The target is a DAGKc domain-containing protein from commelinids.

Target sequence: MENSFEKNNMLKEFYIPTYIFMPESSVEQVSHIPSCPVIVFINTRSGGQLGHNLLITYRKLLNHAQVFDLLDETPDKVLHKLYNNVERLKRDGDTLASEIHRRLRLIVAGGDGTAGWLLGVVSDLKLVHPPPVATVPLGTGNNLPYSFGWGQEKSWHRS

Starting minibinder sequence: MSAADDTPEEVAALLTSPKYIVVLLATFARVDPDDPGGVYDVTIRNRETGVAAPATFPNLGESDGEEREERSERTAPDGEVFDVTVRRRR

Computed backbone of the complex, before any changes:
């Protein structure tokens, strides 16, 4: 019972199988439909070491393939590829892909510019039902170990 | 409430904590994707340490709803408690 987050299968509710992102991958036999599938975008230049450490932790908790380093891939490239692949899978009768598309949520970790960038990409996709986007502030300096995650009170003092 | 005393290292440790991330994810799951109205300010605090971090869930449409605040707690299996405050803006 030491690691009951994993034992409670709560993490499976956020899981997206790799084949959803990668058309060349084998289709996974997944019997469970996640209630809250999430794609995570992390600006690893934010918050000094914080962004990099966040990437590692999210990738350990979730599918490595559903957590993106924004230095490696831009959100427009990721989302266009995802929606194109999901549309193909839906046409082929893939119920899991259809439900992931309907339930999809996004997390962006970074500064205000990073969050604005992702929100702009989502808007440009002209989706009928755009996914909700959560923002996790990591601060503005690349060389300093601080972030917006210093709490709202500190954020207010700096603004 | 003790954010002024939190060090950058403490906040970074909280943000990268697997337990904090699961609490954040579970909180985000409560947002109804079919209800785009509202912006949610979320604060997650480790009760034992007092260290807190914010997040914002977006407002996808116009809202003239009343401002309200919801407080709750989530207990990790090892007994670690997180206080979660979710406030919907006007």
């Amino acid at each position: 019972m030491e690691n009951s987050f994993e034992k409670n299968n709560m993490l499976k509710e956020f899981y997206i199988p790799t084949y959803i992102f990668m058309p060349e991958s084998s289709v996974e036999q997944v019997s469970h439909i996640p209630s809250c599938p999430v794609i995570v975008f992390i600006n690893t230049r934010s918050g000094g070491q914080l962004g990099h450490n966040l990437l590692i932790t999210y990738r350990k908790l979730l599918n490595h393939a559903q957590v993106f380093d924004l230095l490696d891939e831009t959100p427009d490239k990721v989302l266009h590829k995802l929606y194109n692949n999901v549309e193909r899978l839906k046409r082929d009768g893939d119920t899991l892909a259809s439900e992931i598309h309907r339930r999809l949520r996004l997390i962006v970790a970074g500064g205000d510019g990073t969050a604005g960038w992702l929100l702009g990409v989502v808007s440009d996709l002209k989706l009928v039902h755009p996914p909700p986007v959560a923002t996790v502030p990591l601060g503005t300096g690349n060389n300093l170990p601080y972030s917006f995650g210093w709490g709202q009170e500190k954020s207010w003092h700096r603004s | 409430m003790s954010a002024a005393d939190d060090t950058p290292e403490e906040v970074a440790a909280l943000l990268t904590s697997p337990k904090y991330i699961v609490v954040l994810l579970a909180t985000f799951a409560r947002v109804d994707p079919d209800d785009p109205g509202g912006v949610y300010d979320v604060t997650i605090r480790n009760r034992e340490t007092g260290v807190a971090a914010p997040a914002t869930f977006p407002n996808l449409g116009e809202s003239d709803g009343e401002e309200r605040e919801e407080r709750s707690e989530r207990t990790a299996p090892d007994g670690e408690v997180f206080d979660v405050t979710v406030r919907r803006r006007r």

All structures and binding outcomes described here are computed predictions, not measurements.

With Pro33 to Glu, the binder is expected to bind about as tightly as its parent, the starting design. This loop proline rests against target Pro132, whereas glutamate only grazes target Arg105. The binder shifts: its Val31 loses a backbone hydrogen bond to Arg105 and its Leu60 meets target Leu119, changes that may offset each other. Only improvements are carried forward, so the parent stays.

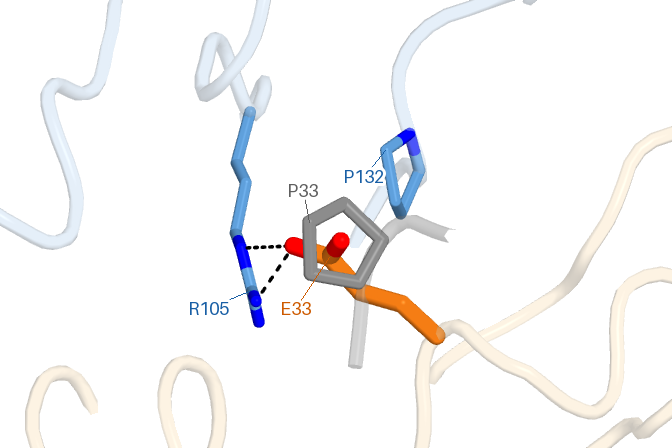
Pro33 to Glu, with the old side chain in gray, the new one in orange, and target Arg105 and Pro132 in blue. Each close-up shows one of several predicted models, with close polar atoms joined by dashes; the text counts only contacts that most of the models share.

Change Phe57 to Trp and the predicted binding ends up weaker. Either ring, on the binder's second strand, lies against target Ala134. The larger indole finds no new partner and the pose shifts, suggesting an awkward fit, even though binder Thr56 gains a hydrogen bond to target Thr135.

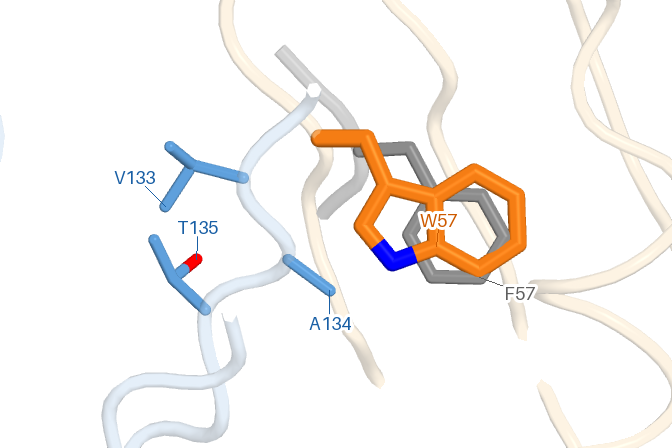
Phe57 to Trp beside target Val133, Ala134 and Thr135.

The Pro8 to Ile variant is predicted to be on par with the parent. In the first helix, proline skims target Pro145 and Tyr146, and isoleucine skims target Leu144. The position seems too peripheral for a larger hydrophobic group to matter.

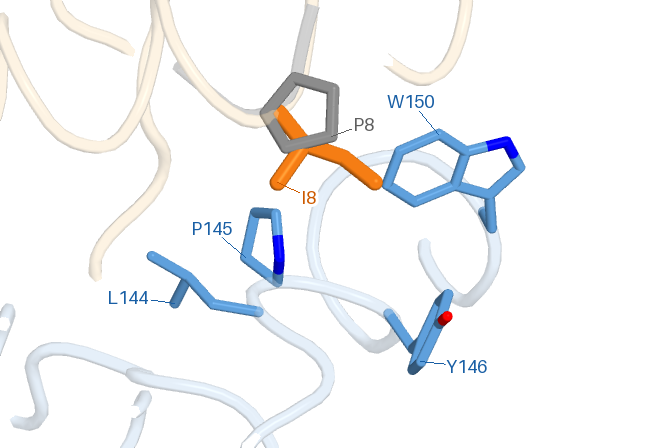
Pro8 to Ile near target Leu144, Pro145, Tyr146 and Trp150.

Compared with the parent, the variant combining Leu25 to Tyr and Phe28 to Val has far worse predicted binding. Both sit in the second helix. Tyr25 keeps target Phe14 and adds Val38, Leu62 and Ile107. Val28 holds target Arg105 and adds Cys36, but gives up Leu106, Ile107 and Pro132 through Ala134. Losing that ring or burying a tyrosine hydroxyl could each be costly, and the pair cannot separate them.

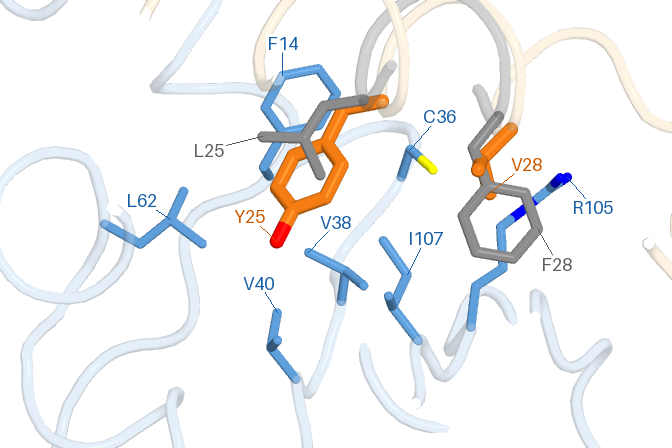
Leu25 to Tyr and Phe28 to Val among target Phe14, Cys36, Val38, Leu62, Arg105 and Ile107.

As a result of Ile21 to Tyr, a great deal of predicted affinity is lost. This second-helix isoleucine fits against Thr57, Tyr58 and Leu61 on a target helix. Tyrosine trades Thr57 for target Leu54, the binder moves, and its Val22 leaves target Phe5. The site probably suits a compact aliphatic group better than a long, polar-tipped ring.

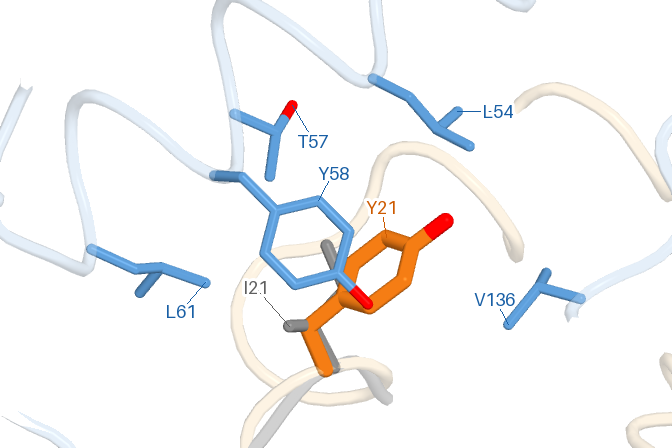
Ile21 to Tyr against target Leu54, Thr57, Tyr58 and Leu61.

With Phe28 to Tyr, binding is expected to stay about as tight. The ring still lies against target Arg105, Ile107 and Ala134. Packing with target Leu106, Pro132 and Val133 gives way to hydrogen bonds with the backbone of Leu106, Pro132 and Ala134, which plausibly repay the cost of burying a hydroxyl.

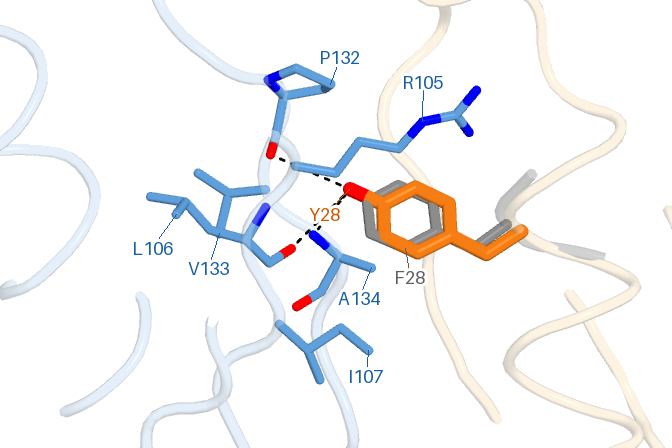
Phe28 to Tyr with target Arg105 through Ile107 and Pro132 through Ala134.

Make the edits Leu25 to Phe and Ala55 to Trp, and the modelled binding ends up weaker. Phe25 extends beyond target Phe14 to Val38, Tyr58, Leu62 and Ile107. On the second strand, Ala55 only brushes target Thr135 and Pro137, while tryptophan presses on target Ala134 and Val136. The added bulk may push the binder into a poorer pose, though neither edit can be blamed alone.

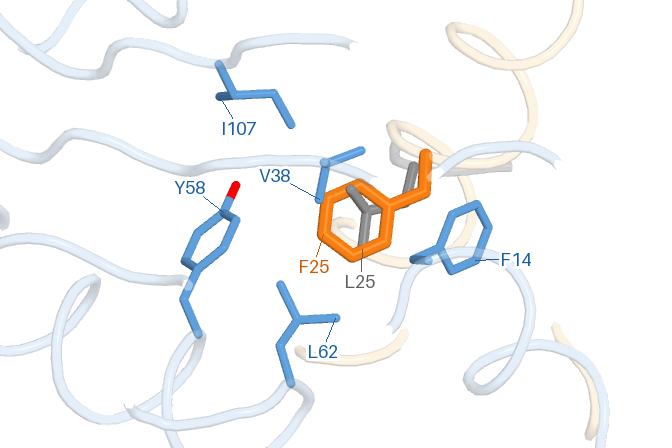
Leu25 to Phe among target Phe14, Val38, Tyr58, Leu62 and Ile107.

For Thr16 to Asn, the prediction is binding level with the parent's. Both small polar residues sit in the first helix against target Asn53 and Leu54. Asparagine adds a hydrogen bond to target Thr57, which may merely replace one with water.

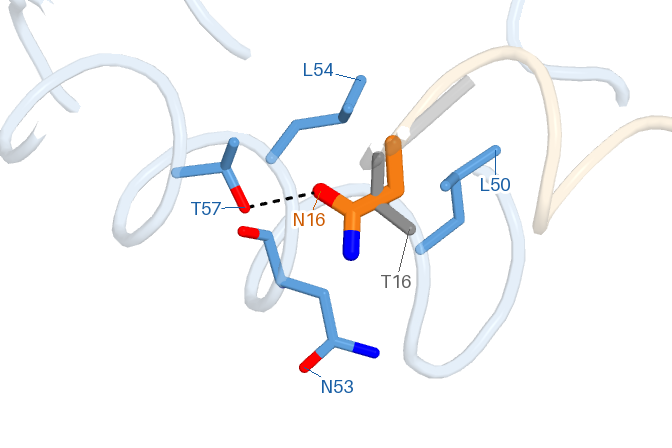
Thr16 to Asn beside target Leu50, Asn53, Leu54 and Thr57.

Set against the parent, the Phe28 to Gly variant is computed to bind worse. The backbone hydrogen bond from this position to target Arg105 survives, but all the ring's packing disappears, and binder Ala29 loses its own bond to Arg105. Binder Leu25 settles onto target Val38 and Ile107, apparently without making up the loss. Glycine may also loosen the helix.

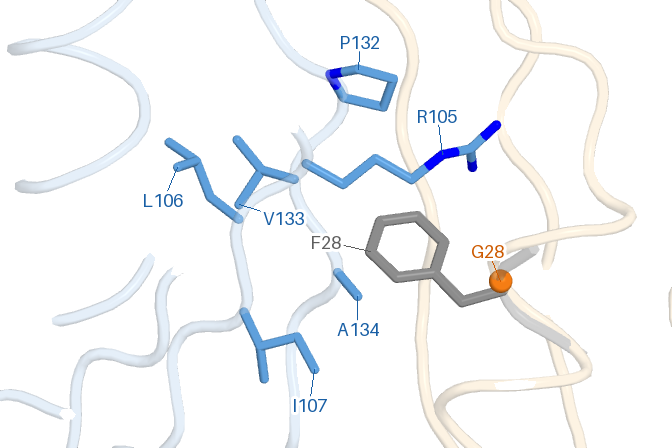
Phe28 to Gly with target Arg105 through Ile107 and Pro132 through Ala134.

After Val22 to Phe and Thr56 to Trp, predicted affinity is essentially neither gained nor lost. In the second helix, Phe22 keeps target Phe5 and adds Met10. On the second strand, Trp56 retains the backbone pairing with target Thr135 and spreads over Thr135, Pro137, Leu144 and Phe148. The contacts do not explain why this extra packing brings no benefit.

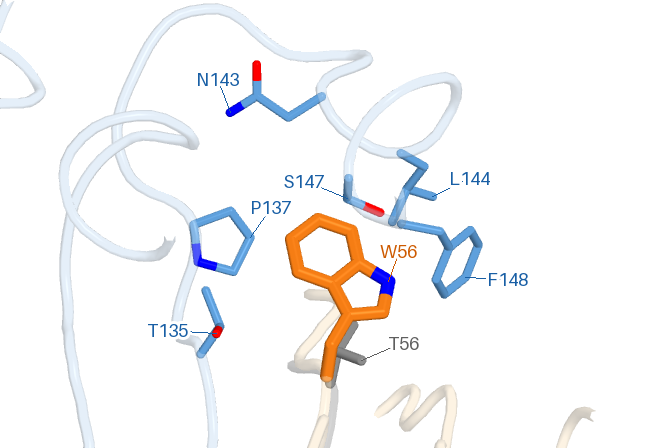
Thr56 to Trp near target Thr135, Pro137, Leu144 and Phe148.

With Ala26 to Leu and Thr56 to Ile, the binder is expected to bind more tightly, and this variant becomes the parent. Ala26, in the second helix, hardly reaches target Met10 and Phe14, while leucine nestles against both and Phe5. Ile56, a good strand former, keeps the backbone pairing with target Thr135. In the shifted pose, binder Leu25 meets target Val38 and binder Pro58 and Leu60 meet target Leu119, although Ala29 loses its bond to target Arg105. Filling the hydrophobic patch is a plausible cause, but neither edit is tested alone.

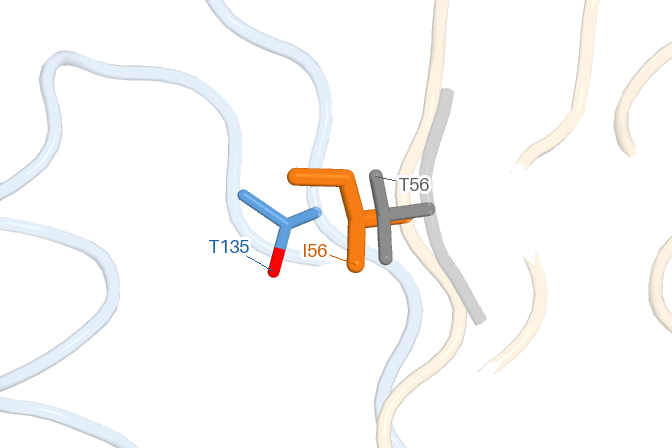
Thr56 to Ile beside target Thr135.

Change Leu25 to Met and the binder ends up much like its new parent in predicted affinity. Methionine keeps target Phe14 and exchanges target Val38 for Leu62 and Ile107. A flexible hydrophobic chain of similar size appears to be an even trade.

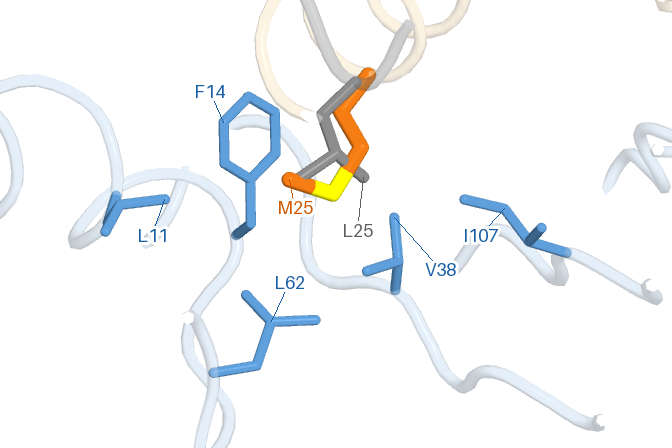
Leu25 to Met among target Leu11, Phe14, Val38, Leu62 and Ile107.

The Ala76 to Ile variant is predicted to roughly match the parent. Alanine, on the third strand, touches target Phe5, but isoleucine has no lasting partner. Elsewhere, packing gained at target Pro132 and Thr135 may balance packing lost at Val38 and Leu119.

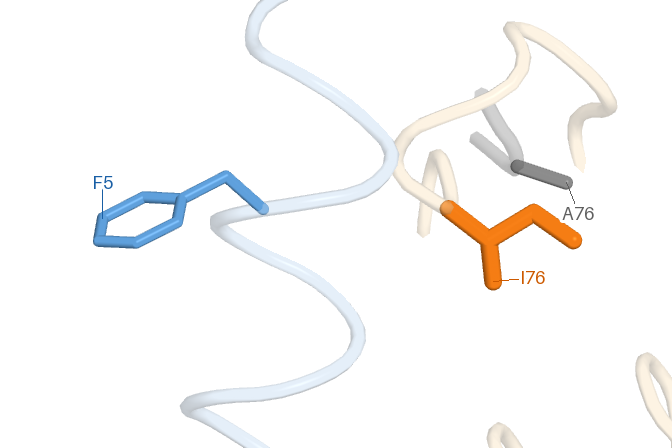
Ala76 to Ile near target Phe5.

Weighed against the parent, Glu62 to Pro gives about equivalent computed binding. Neither residue at this loop position makes steady contact with the target, which may be why removing a charge and restricting the backbone matter little.

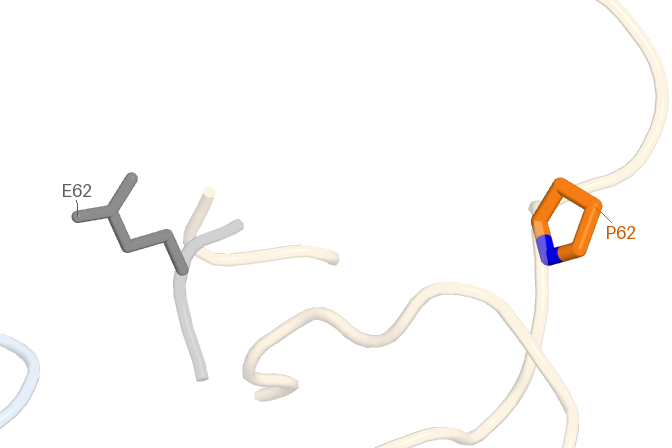
Glu62 to Pro, with the old binder laid onto the new pose and no target residue near enough to draw.

As a result of Pro36 to Val, predicted affinity is gained, and the edit joins the parent. Neither loop residue has a steady target partner, but binder Pro58 now packs against target Val133 and forms a backbone hydrogen bond with it. Releasing proline's constraint may help the strand settle, though contacts at the edited site offer no explanation.

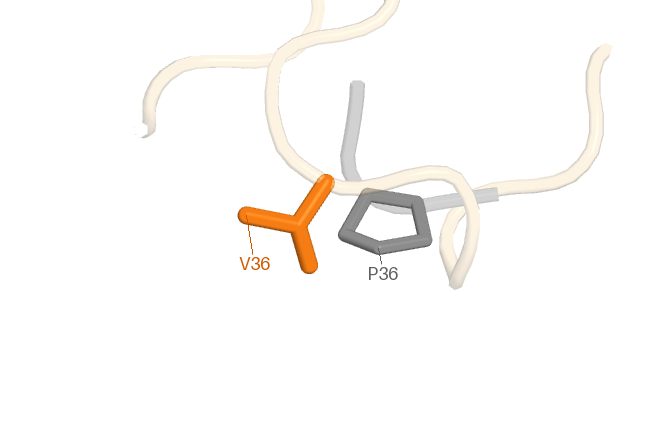
Pro36 to Val, with no target residue near enough to draw.

With Thr16 to Met, the binder is expected to hold about as tightly as the parent. Methionine keeps target Asn53 and Leu54 and adds Leu50, while binder Leu26 loses target Met10. Position 16 thus seems to accept polar and hydrophobic side chains alike.

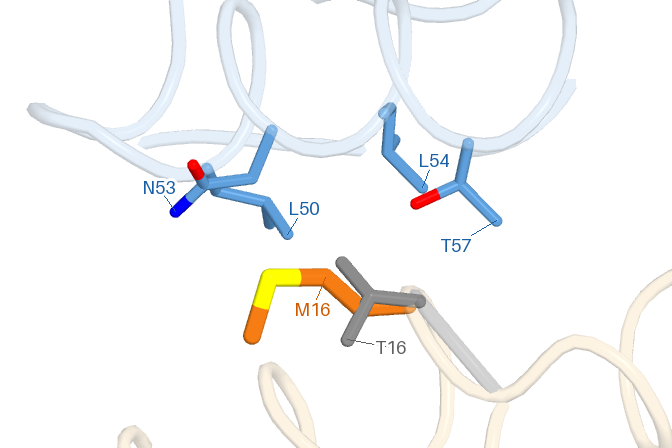
Thr16 to Met beside target Leu50, Asn53, Leu54 and Thr57.

Change Pro58 to Gln and the predicted binding ends up stronger, so the edit is kept. Glutamine preserves the contact with target Leu119 and the backbone pairing with Val133, but sheds proline's packing against target Val133 and Thr135. As the pose shifts, binder Ile56 loses a hydrogen bond to Thr135, though their backbones stay paired. The contacts do not explain the gain; glutamine may simply suit the second strand better than proline does.

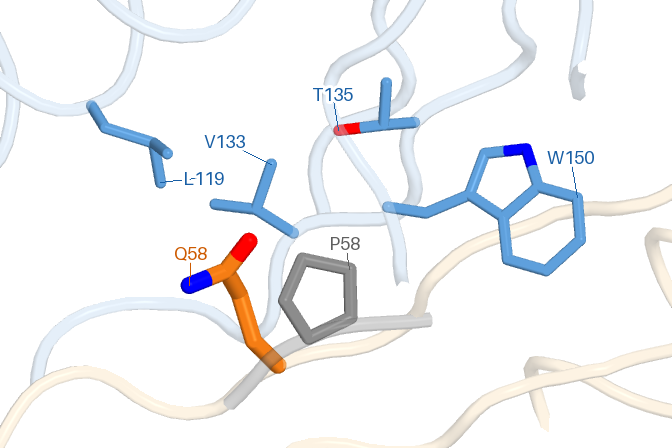
Pro58 to Gln near target Leu119, Val133, Thr135 and Trp150.

The best design carries Ala26 to Leu, Pro36 to Val, Thr56 to Ile and Pro58 to Gln. It is predicted to bind far better than the start, with a confidently modelled interface.

Final sequence: MSAADDTPEEVAALLTSPKYIVVLLLTFARVDPDDVGGVYDVTIRNRETGVAAPAIFQNLGESDGEEREERSERTAPDGEVFDVTVRRRR

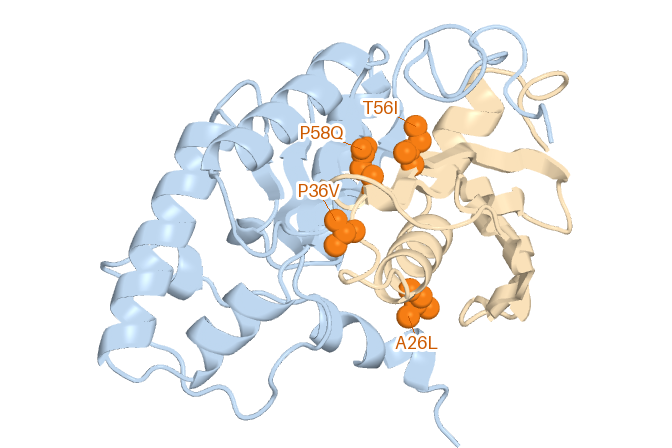
The final complex, with the target in pale blue, the binder in pale orange and side chains that differ from the start as orange spheres.

For this target, the predictions favor a hydrophobic helix beside a strand that pairs with the target's backbone. On the binder's helix, they favor compact Ile21 against target Thr57, Tyr58 and Leu61, Leu or Met at 25 against target Phe14, and Phe or Tyr at 28 between the target segments bearing Arg105 and Ala134. Leu26, covering target Met10 and Phe14, is favored in combination with Ile56.

On the strand, binder Ile56 and Gln58 pair with target Thr135 and Val133, and binder Phe57 covers target Ala134. Val at 36 and Gln at 58 are both preferred to proline, while binder positions 8, 16, 33, 62 and 76 tolerate the edits tried.

The predictions disfavor Tyr at 21, Trp at 57 and removal of the ring at 28. Aromatic residues at 25 are also suspect, although they appear only alongside other edits. More contact alone does not reliably improve predicted binding.